# A histidine, a proline and a charged rim: redesigning a two-helix interface

The most distinctive residue of this site is a histidine on a target helix, where both helices of the binder converge. The target is a four helix bundle protein from Glaciecola, and the sequence used may be one domain of it. The binder is a 69-residue minibinder. Structures and binding changes alike are a computational model's predictions; none was observed in an experiment.

Target sequence: MYQYQLDSYERAVRAQNCGHDVDIIDCYVHLGLQRAQQCQTGADTRRVYFRVISTLEEAMCDHLLSAHWRQHCFRVIKRLTPLIFEILNENEYRKLIAKISSLAEYFLPTKRSQQSR

Starting binder sequence: MTKREKFLIVYRKAAKETDKEVDKLLKEGSKAARRKAALTMKKFLKIGYSILIAIENEEEAERKKNGNN

Folding the sequences together gives this model.
Amino acid sequence: MYQYQLDSYERAVRAQNCGHDVDIIDCYVHLGLQRAQQCQTGADTRRVYFRVISTLEEAMCDHLLSAHWRQHCFRVIKRLTPLIFEILNENEYRKLIAKISSLAEYFLPTKRSQQSR
Amino acid sequence: MTKREKFLIVYRKAAKETDKEVDKLLKEGSKAARRKAALTMKKFLKIGYSILIAIENEEEAERKKNGNN
Repeated sequence: MYQYQLDSYERAVRAQNCGHDVDIIDCYVHLGLQRAQQCQTGADTRRVYFRVISTLEEAMCDHLLSAHWRQHCFRVIKRLTPLIFEILNENEYRKLIAKISSLAEYFLPTKRSQQSR
Repeated sequence: MTKREKFLIVYRKAAKETDKEVDKLLKEGSKAARRKAALTMKKFLKIGYSILIAIENEEEAERKKNGNN
């Protein structure tokens, strides 16, 4: 049951196929991270965190999705960074943050957003 | 206002307050601030999940009344 819900939300985040309501992105994240908290191993928890982040990153970079949707994906990725810091070593964390920042600078509108990058 | 709309207002307010606190703490950049930001986010995730479950339960109840399932 819950696995099918997560997969459905994940597809909706990637495709923006449930309208333009960004609350779907938040629902996906909450379900995914609840799943991560239920994992029995740290490796499985880490894998679920990265699954969620990768989904948001892919959506943020998809030009077929609205700017608002893509900007919200970035907002949520930033919201998650404190949790990412806890599960990565410093080198992995720096590389991930640099990648996300570079992708946001390239793919997101910068002149009308409070996020200049 | 429906119960769903009331729950969403609470959720969005909590998310906005969390975003402000996390952004502030991460700009400070210290290890203590990062730890506090992580705790703030974990607290929000627990509360947010409970609110979203309540919304889902209201939607399920509405579907049963409308669909006679």

The histidine is target H30. In the starting model, binder Y11 on helix 1 and F44, L45, Y49 and L52 on helix 2 all touched it. A second patch centered on target P82, which met binder V22, L26, A37 and A38. Charged pairs lay around these patches: binder R12 with target D23, binder D19 with target R79, binder D23 with target R75, and binder K42 with target E86. Each mutant below is compared with the template, the best design at that point.

## R12→K + F44→Y

Binder R12, on helix 1, formed a salt bridge with target D23. F44, on helix 2, packed against target H30 and R79. The substitutions kept the positive charge at 12 and added a hydroxyl to the ring at 44.

The mutant was predicted to impair binding severely, and the template stayed. The model found no reliable placement for it, so there were no new contacts to read. One possible reason is that the added hydroxyl suited a packed position poorly, but the pair was not separated.

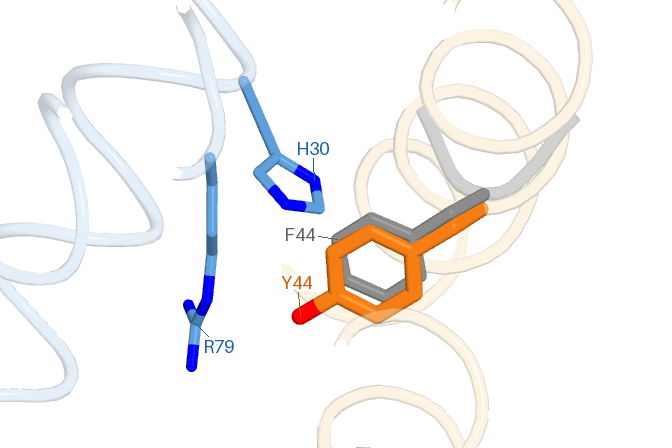
Close-up of F44→Y, with the old side chain gray, the new one orange, and target H30 and R79 blue. These views use one predicted model apiece and draw its polar contacts as dashes; the discussion ignores those that don't recur across predictions.

## R34→K + A37→H

Both positions are on helix 2. R34 packed on target F85, and the small A37 lay against target P82.

The modelled interface deteriorated, and the template was kept. K34 made only slight contact with F85, while H37 still met P82. The binder also shifted: V22, L26 and A38 lost P82, while L8 gained target D23. The bulkier histidine may have forced that shift, though lysine's weaker contact could have contributed.

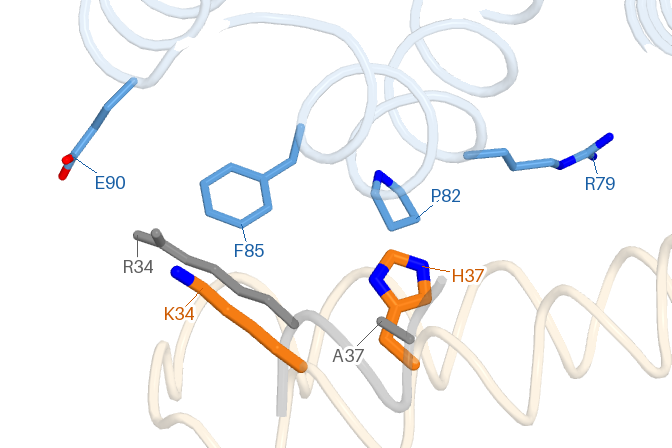
Close-up of R34→K and A37→H near target R79, P82, F85 and E90.

## A15→Y + V22→W

On helix 1, A15 lay at the edge of contact with target R79, and V22 packed on P82. Both substitutions brought in large aromatic side chains.

This was a far poorer predicted binder, so the template did not change. No dependable pose emerged. The likely problem was too much added bulk, without any way to tell which position suffered more.

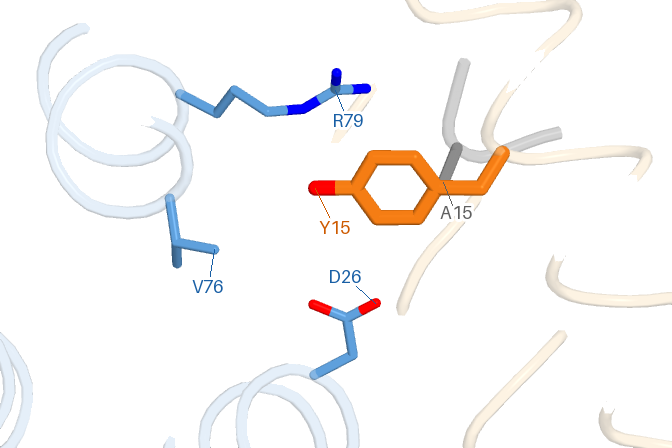
Close-up of A15→Y near target D26, V76 and R79.

## G48→K + Y49→D

G48, on helix 2, came close to target H30 with little real contact. Its neighbor Y49 packed on H30 and Q34. The mutant placed a long positive chain beside a short negative one.

Predicted affinity decreased sharply, and the template carried on. The model could not settle the complex. Aspartate cannot replace tyrosine's aromatic surface, which may explain part of the loss; lysine at 48 may explain the rest.

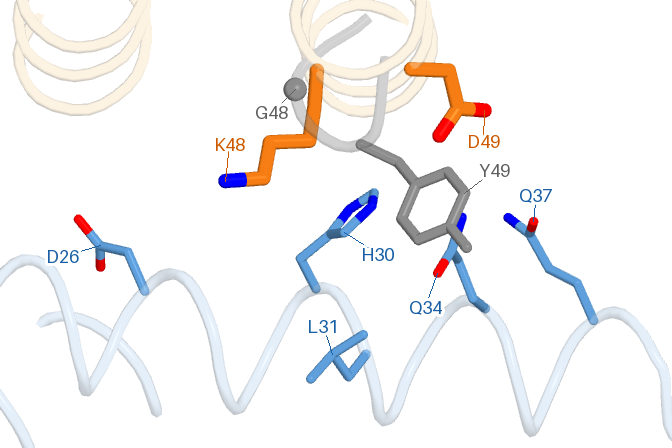
Close-up of G48→K and Y49→D near target D26, H30, L31, Q34 and Q37.

## L26→R + K42→L

L26, on helix 1, packed on target P82. K42, on helix 2, packed on target L83 and formed a salt bridge with E86. The substitutions put charge where there had been a greasy side chain, and the reverse.

The mutant scored far below the template, which was retained. Its pose was unreliable. Leucine at 42 cannot form the salt bridge to E86, a plausible cost, but the effect of arginine at 26 was not isolated.

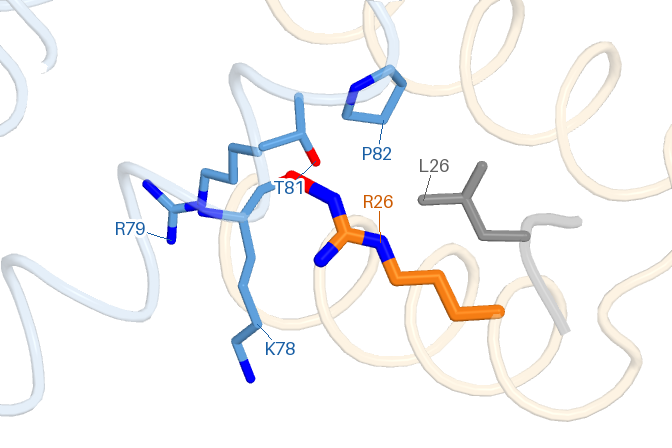
Close-up of L26→R near target K78, R79, T81 and P82.

## Y49→N + E56→N

Y49 packed on target H30 and Q34. E56, further along helix 2, had no steady target contact. Both became asparagine.

Predicted binding was essentially unchanged, and the template was not replaced. N49 hydrogen-bonded to H30, while the N56 side chain hydrogen-bonded to the backbone of target M1. L8 also reached target D23. These polar contacts may have offset the lost aromatic packing.

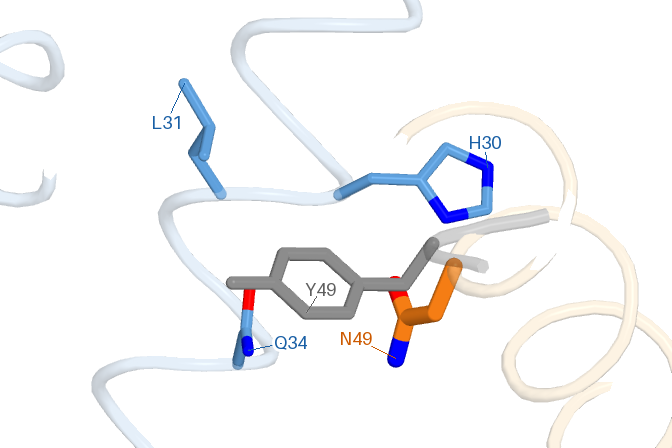
Close-up of Y49→N near target H30, L31 and Q34.

## A38→W + G48→K

A38 packed on target P82 and E86, and G48 lay close to H30. Here the small alanine became the largest natural side chain, alongside lysine at 48.

The substitutions were predicted to impair binding by a wide margin, leaving the template in place. No trustworthy arrangement was found. Tryptophan's size is a reasonable suspect at a position occupied by alanine, but lysine at 48 was present too.

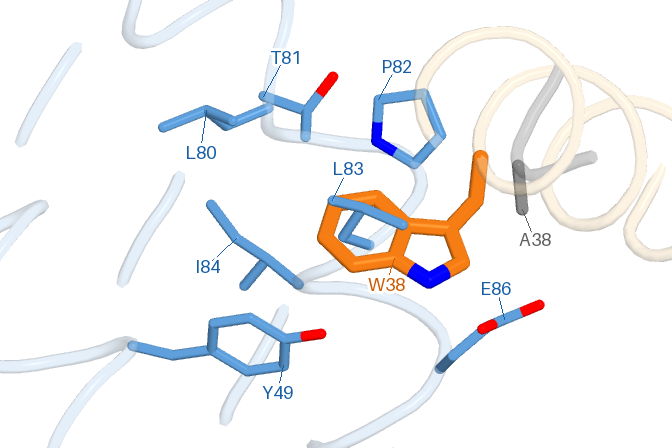
A38→W laid onto the earlier design's pose, with target Y49, L80, T81, P82, L83, I84 and E86.

## A37→I + A38→L

These neighboring alanines both touched target P82, and A38 also touched E86. The mutant enlarged both with greasy side chains.

It was a poorer predicted binder, and the template remained. The modelled placement was again too uncertain to interpret. Extra bulk at the two adjacent positions may have disturbed close packing.

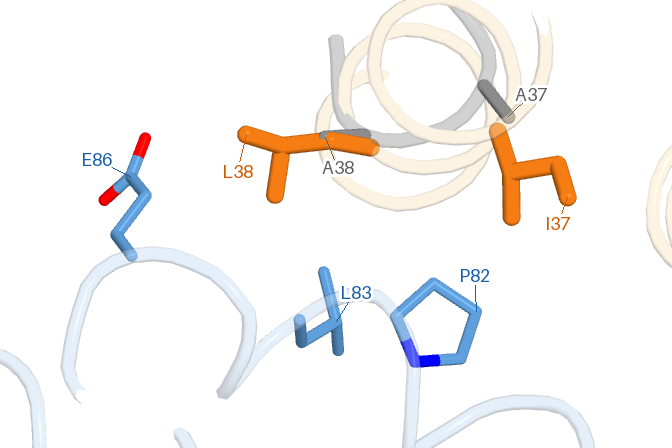
Close-up of A37→I and A38→L near target P82, L83 and E86.

## M41→R + E56→L

M41, on helix 2, packed on target R79 and L83. E56 still lacked a steady contact in this template. The substitutions placed a positive charge at 41 and a greasy side chain at 56.

Predicted affinity decreased greatly, so the template was unchanged. The model gave no firm pose. Arginine at 41 would have faced target R79, and repulsion between like charges is a likely contributor.

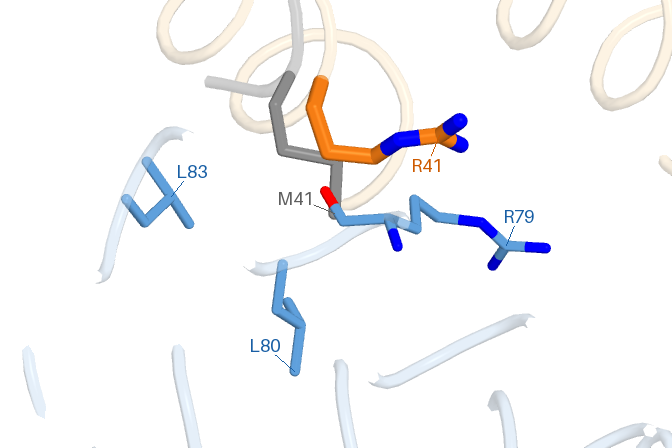
M41→R laid onto the earlier design's pose, with target R79, L80 and L83.

## A38→S + L52→F

A38 packed on target P82 and E86. L52, on helix 2, packed on target C27 and H30. Serine added a small polar group at 38; phenylalanine added an aromatic ring at 52.

The modelled interface improved greatly, and this mutant became the template. S38 hydrogen-bonded to E86 and kept packing against it. F52 covered D26 as well as C27 and H30. Elsewhere, L8 met target D23, M41 met P82, and L45 met L83. The broader aromatic surface and the small polar group both suit these contacts, but their shares of the gain are unknown.

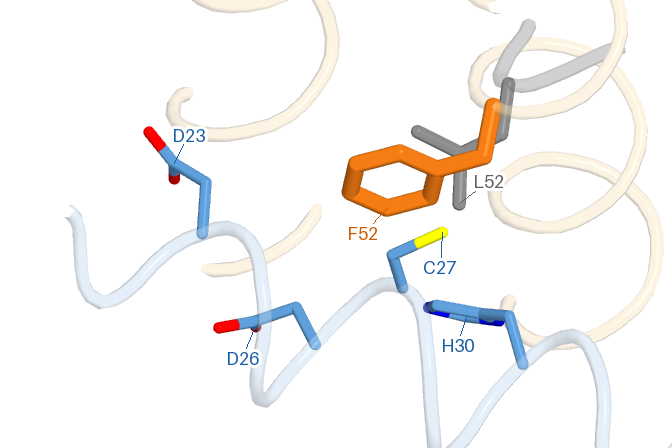
Close-up of L52→F near target D23, D26, C27 and H30.

## L8→M + R34→K

In the new template, L8 on helix 1 packed on target D23, and R34 packed on F85. Methionine and lysine were conservative replacements.

The mutant scored below the template, which was kept. M8 and K34 retained their partners, S38 gained P82, and M41 lost it. These modest contact changes do not clearly explain the decline.

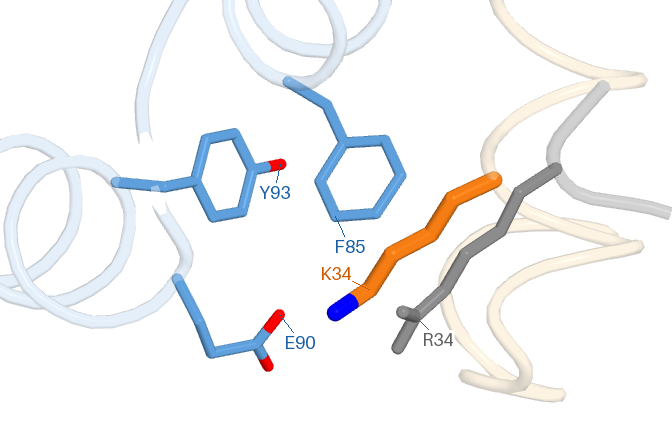
Close-up of R34→K near target F85, E90 and Y93.

## Y11→E + F44→R

Y11 packed on and hydrogen-bonded to target D26 and H30. F44 packed on H30. Both aromatic residues were exchanged for charged ones.

The change was predicted to impair binding severely, and the template stood. No credible pose was obtained. Losing two aromatic surfaces near H30 probably hurt, and E11 would also have brought negative charge toward D26.

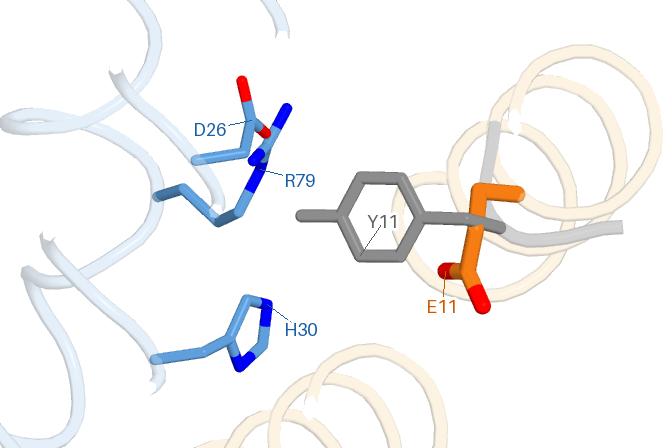
Y11→E laid onto the earlier design's pose, with target D26, H30 and R79.

## L8→R + Y49→L

L8 packed on target D23, while Y49 now packed on L31 and Q34. Arginine introduced charge at 8; leucine removed the aromatic ring at 49.

This mutant was a far poorer predicted binder, and the template was retained. Yet R8 formed salt bridges with target D21 and D23, and L49 packed on H30 and Q34. S38 gained P82 as M41 lost it, and L45 exchanged L83 for H30. The new salt bridges did not rescue the design, and the contacts leave the size of the loss unexplained.

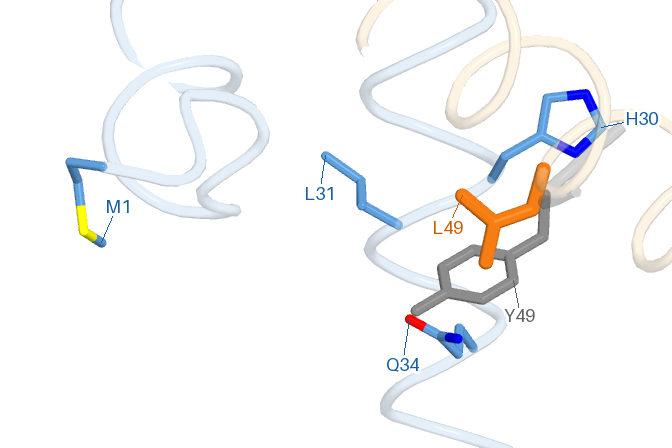
Close-up of Y49→L near target M1, H30, L31 and Q34.

## L8→R + R34→K

This mutant paired arginine at 8, where L8 had packed on target D23, with lysine at 34, where R34 had packed on F85.

Predicted affinity again decreased sharply, and the template was not displaced. R8 formed salt bridges with target D21 and D23, and K34 still packed on F85. S38 gained P82, M41 lost it, and Y49 lost L31. Nothing in that list accounts convincingly for so large a drop.

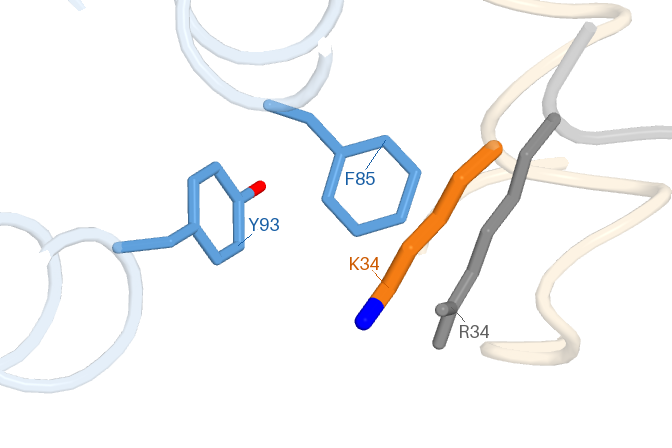
Close-up of R34→K near target F85 and Y93.

## R4→K + Y11→D

R4, near the start of helix 1, came only marginally near target D21. Y11 packed on and hydrogen-bonded to D26 and H30. Lysine preserved charge at 4, while aspartate replaced the tyrosine.

The modelled interface deteriorated badly, so the template continued. The complex had no reliable placement. Aspartate lacks an aromatic ring and would have put a negative charge near D26, a likely reason for the loss.

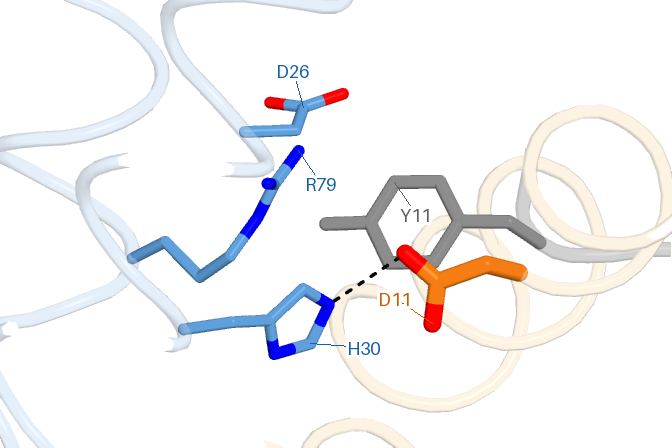
Close-up of Y11→D near target D26, H30 and R79.

## Y11→N + E56→S

Y11 had the same role at D26 and H30. E56 now hydrogen-bonded to target Q5. The substitutions tested a neutral polar residue at 11 and a shorter one at 56.

The mutant scored far below the template, which remained in use. The model offered no settled pose. Asparagine is uncharged but has no aromatic ring, so lost aromatic surface is a sensible suspect, with the change at 56 a possible contributor.

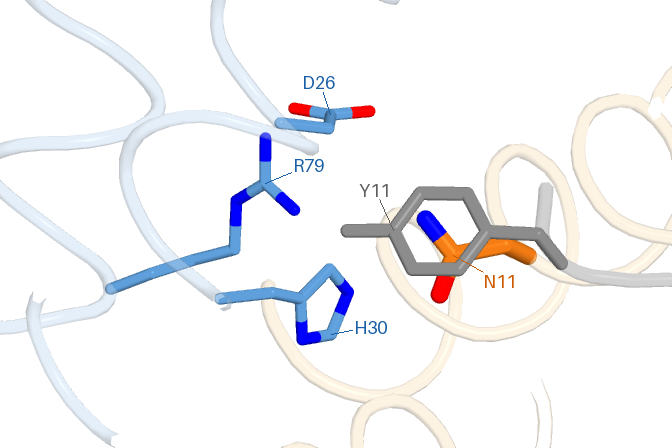
Close-up of Y11→N near target D26, H30 and R79.

## V22→L + L26→W

V22 and L26, both on helix 1, packed on target P82. Leucine slightly enlarged the first side chain; tryptophan greatly enlarged the second and made it aromatic.

The pair was predicted to improve binding, and the mutant became the template. L22 packed on R79 and P82. W26 spread across T81, P82, F85 and R117, while M41 lost P82. The larger nonpolar surface probably helped, although the two substitutions were not tested apart.

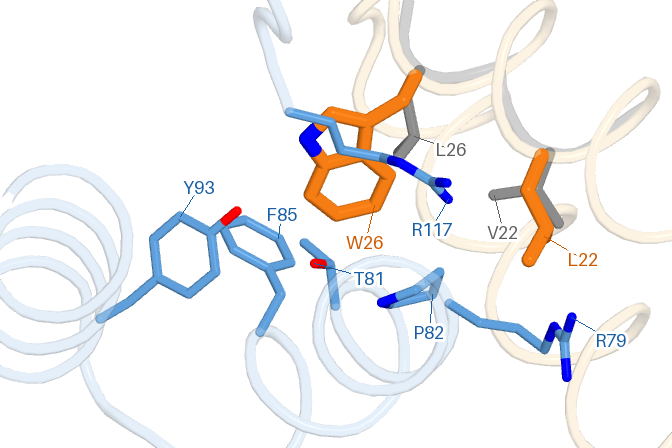
Close-up of V22→L and L26→W near target R79, T81, P82, F85, Y93 and R117.

## F7→Y + Y49→M

F7, on helix 1, had no steady target contact. Y49 packed on target L31 and Q34. The mutant added a hydroxyl at 7 and replaced an aromatic ring with a flexible chain at 49.

It was predicted to impair binding severely, leaving the template as it was. Y7 still had no steady contact, and M49 packed on H30 and Q34. Losing the ring at 49 may have mattered, but the contacts do not settle it.

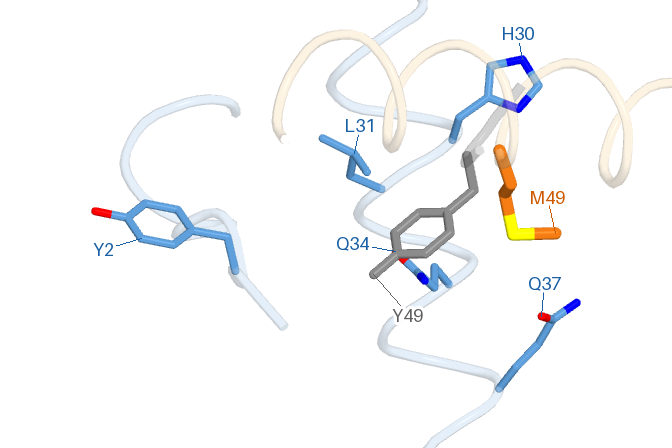
Close-up of Y49→M near target Y2, H30, L31, Q34 and Q37.

## The best design

The overall best was the template carrying V22→L, L26→W, A38→S and L52→F. It was predicted to bind far better than the starting design, with a confident modelled interface.

Final binder sequence: MTKREKFLIVYRKAAKETDKELDKLWKEGSKAARRKASLTMKKFLKIGYSIFIAIENEEEAERKKNGNN

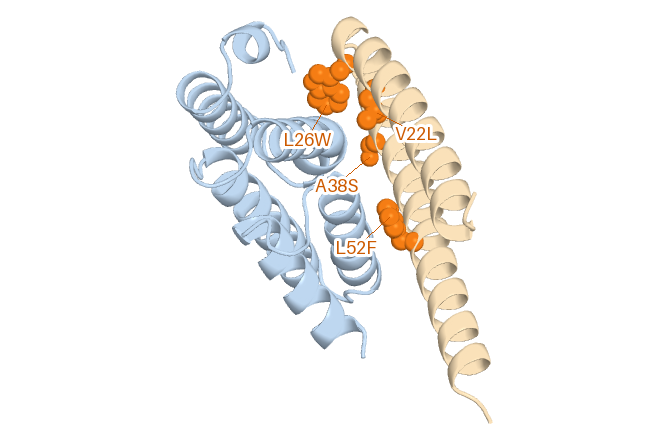
The whole final complex, target pale blue and binder pale orange, with side chains that differ from the start as orange spheres.

## What this target wants from a binder

Around target H30, the predictions favored aromatic side chains. Y11 is the clearest case: glutamate, aspartate and asparagine all accompanied large losses, though always with a partner substitution. F44 and F52 also belong to this surface. Y49 is a sensible default, since aspartate, leucine and methionine appeared in much poorer mutants, but asparagine left the prediction about level in the starting background.

Around target P82, size had to match position. Helix 1 favored leucine at 22 and tryptophan at 26 as a pair, whereas tryptophan at 22 appeared in a failed combination. On helix 2, positions 37 and 38 are best kept small: A37 was retained, and S38 could also hydrogen-bond to E86.

The charged rim is worth preserving. In the final model, binder R12 paired with target D23, binder D19 with R75 and R79, binder D23 with R117, and K42 with E86. M41 should stay uncharged beside R79. Arginine at 8 is a caution, because its new salt bridges came with large predicted losses both times. Lysine at 34 never appeared in an improved mutant, nor did lysine at 48, so R34 and G48 are the safer choices, although neither effect was isolated.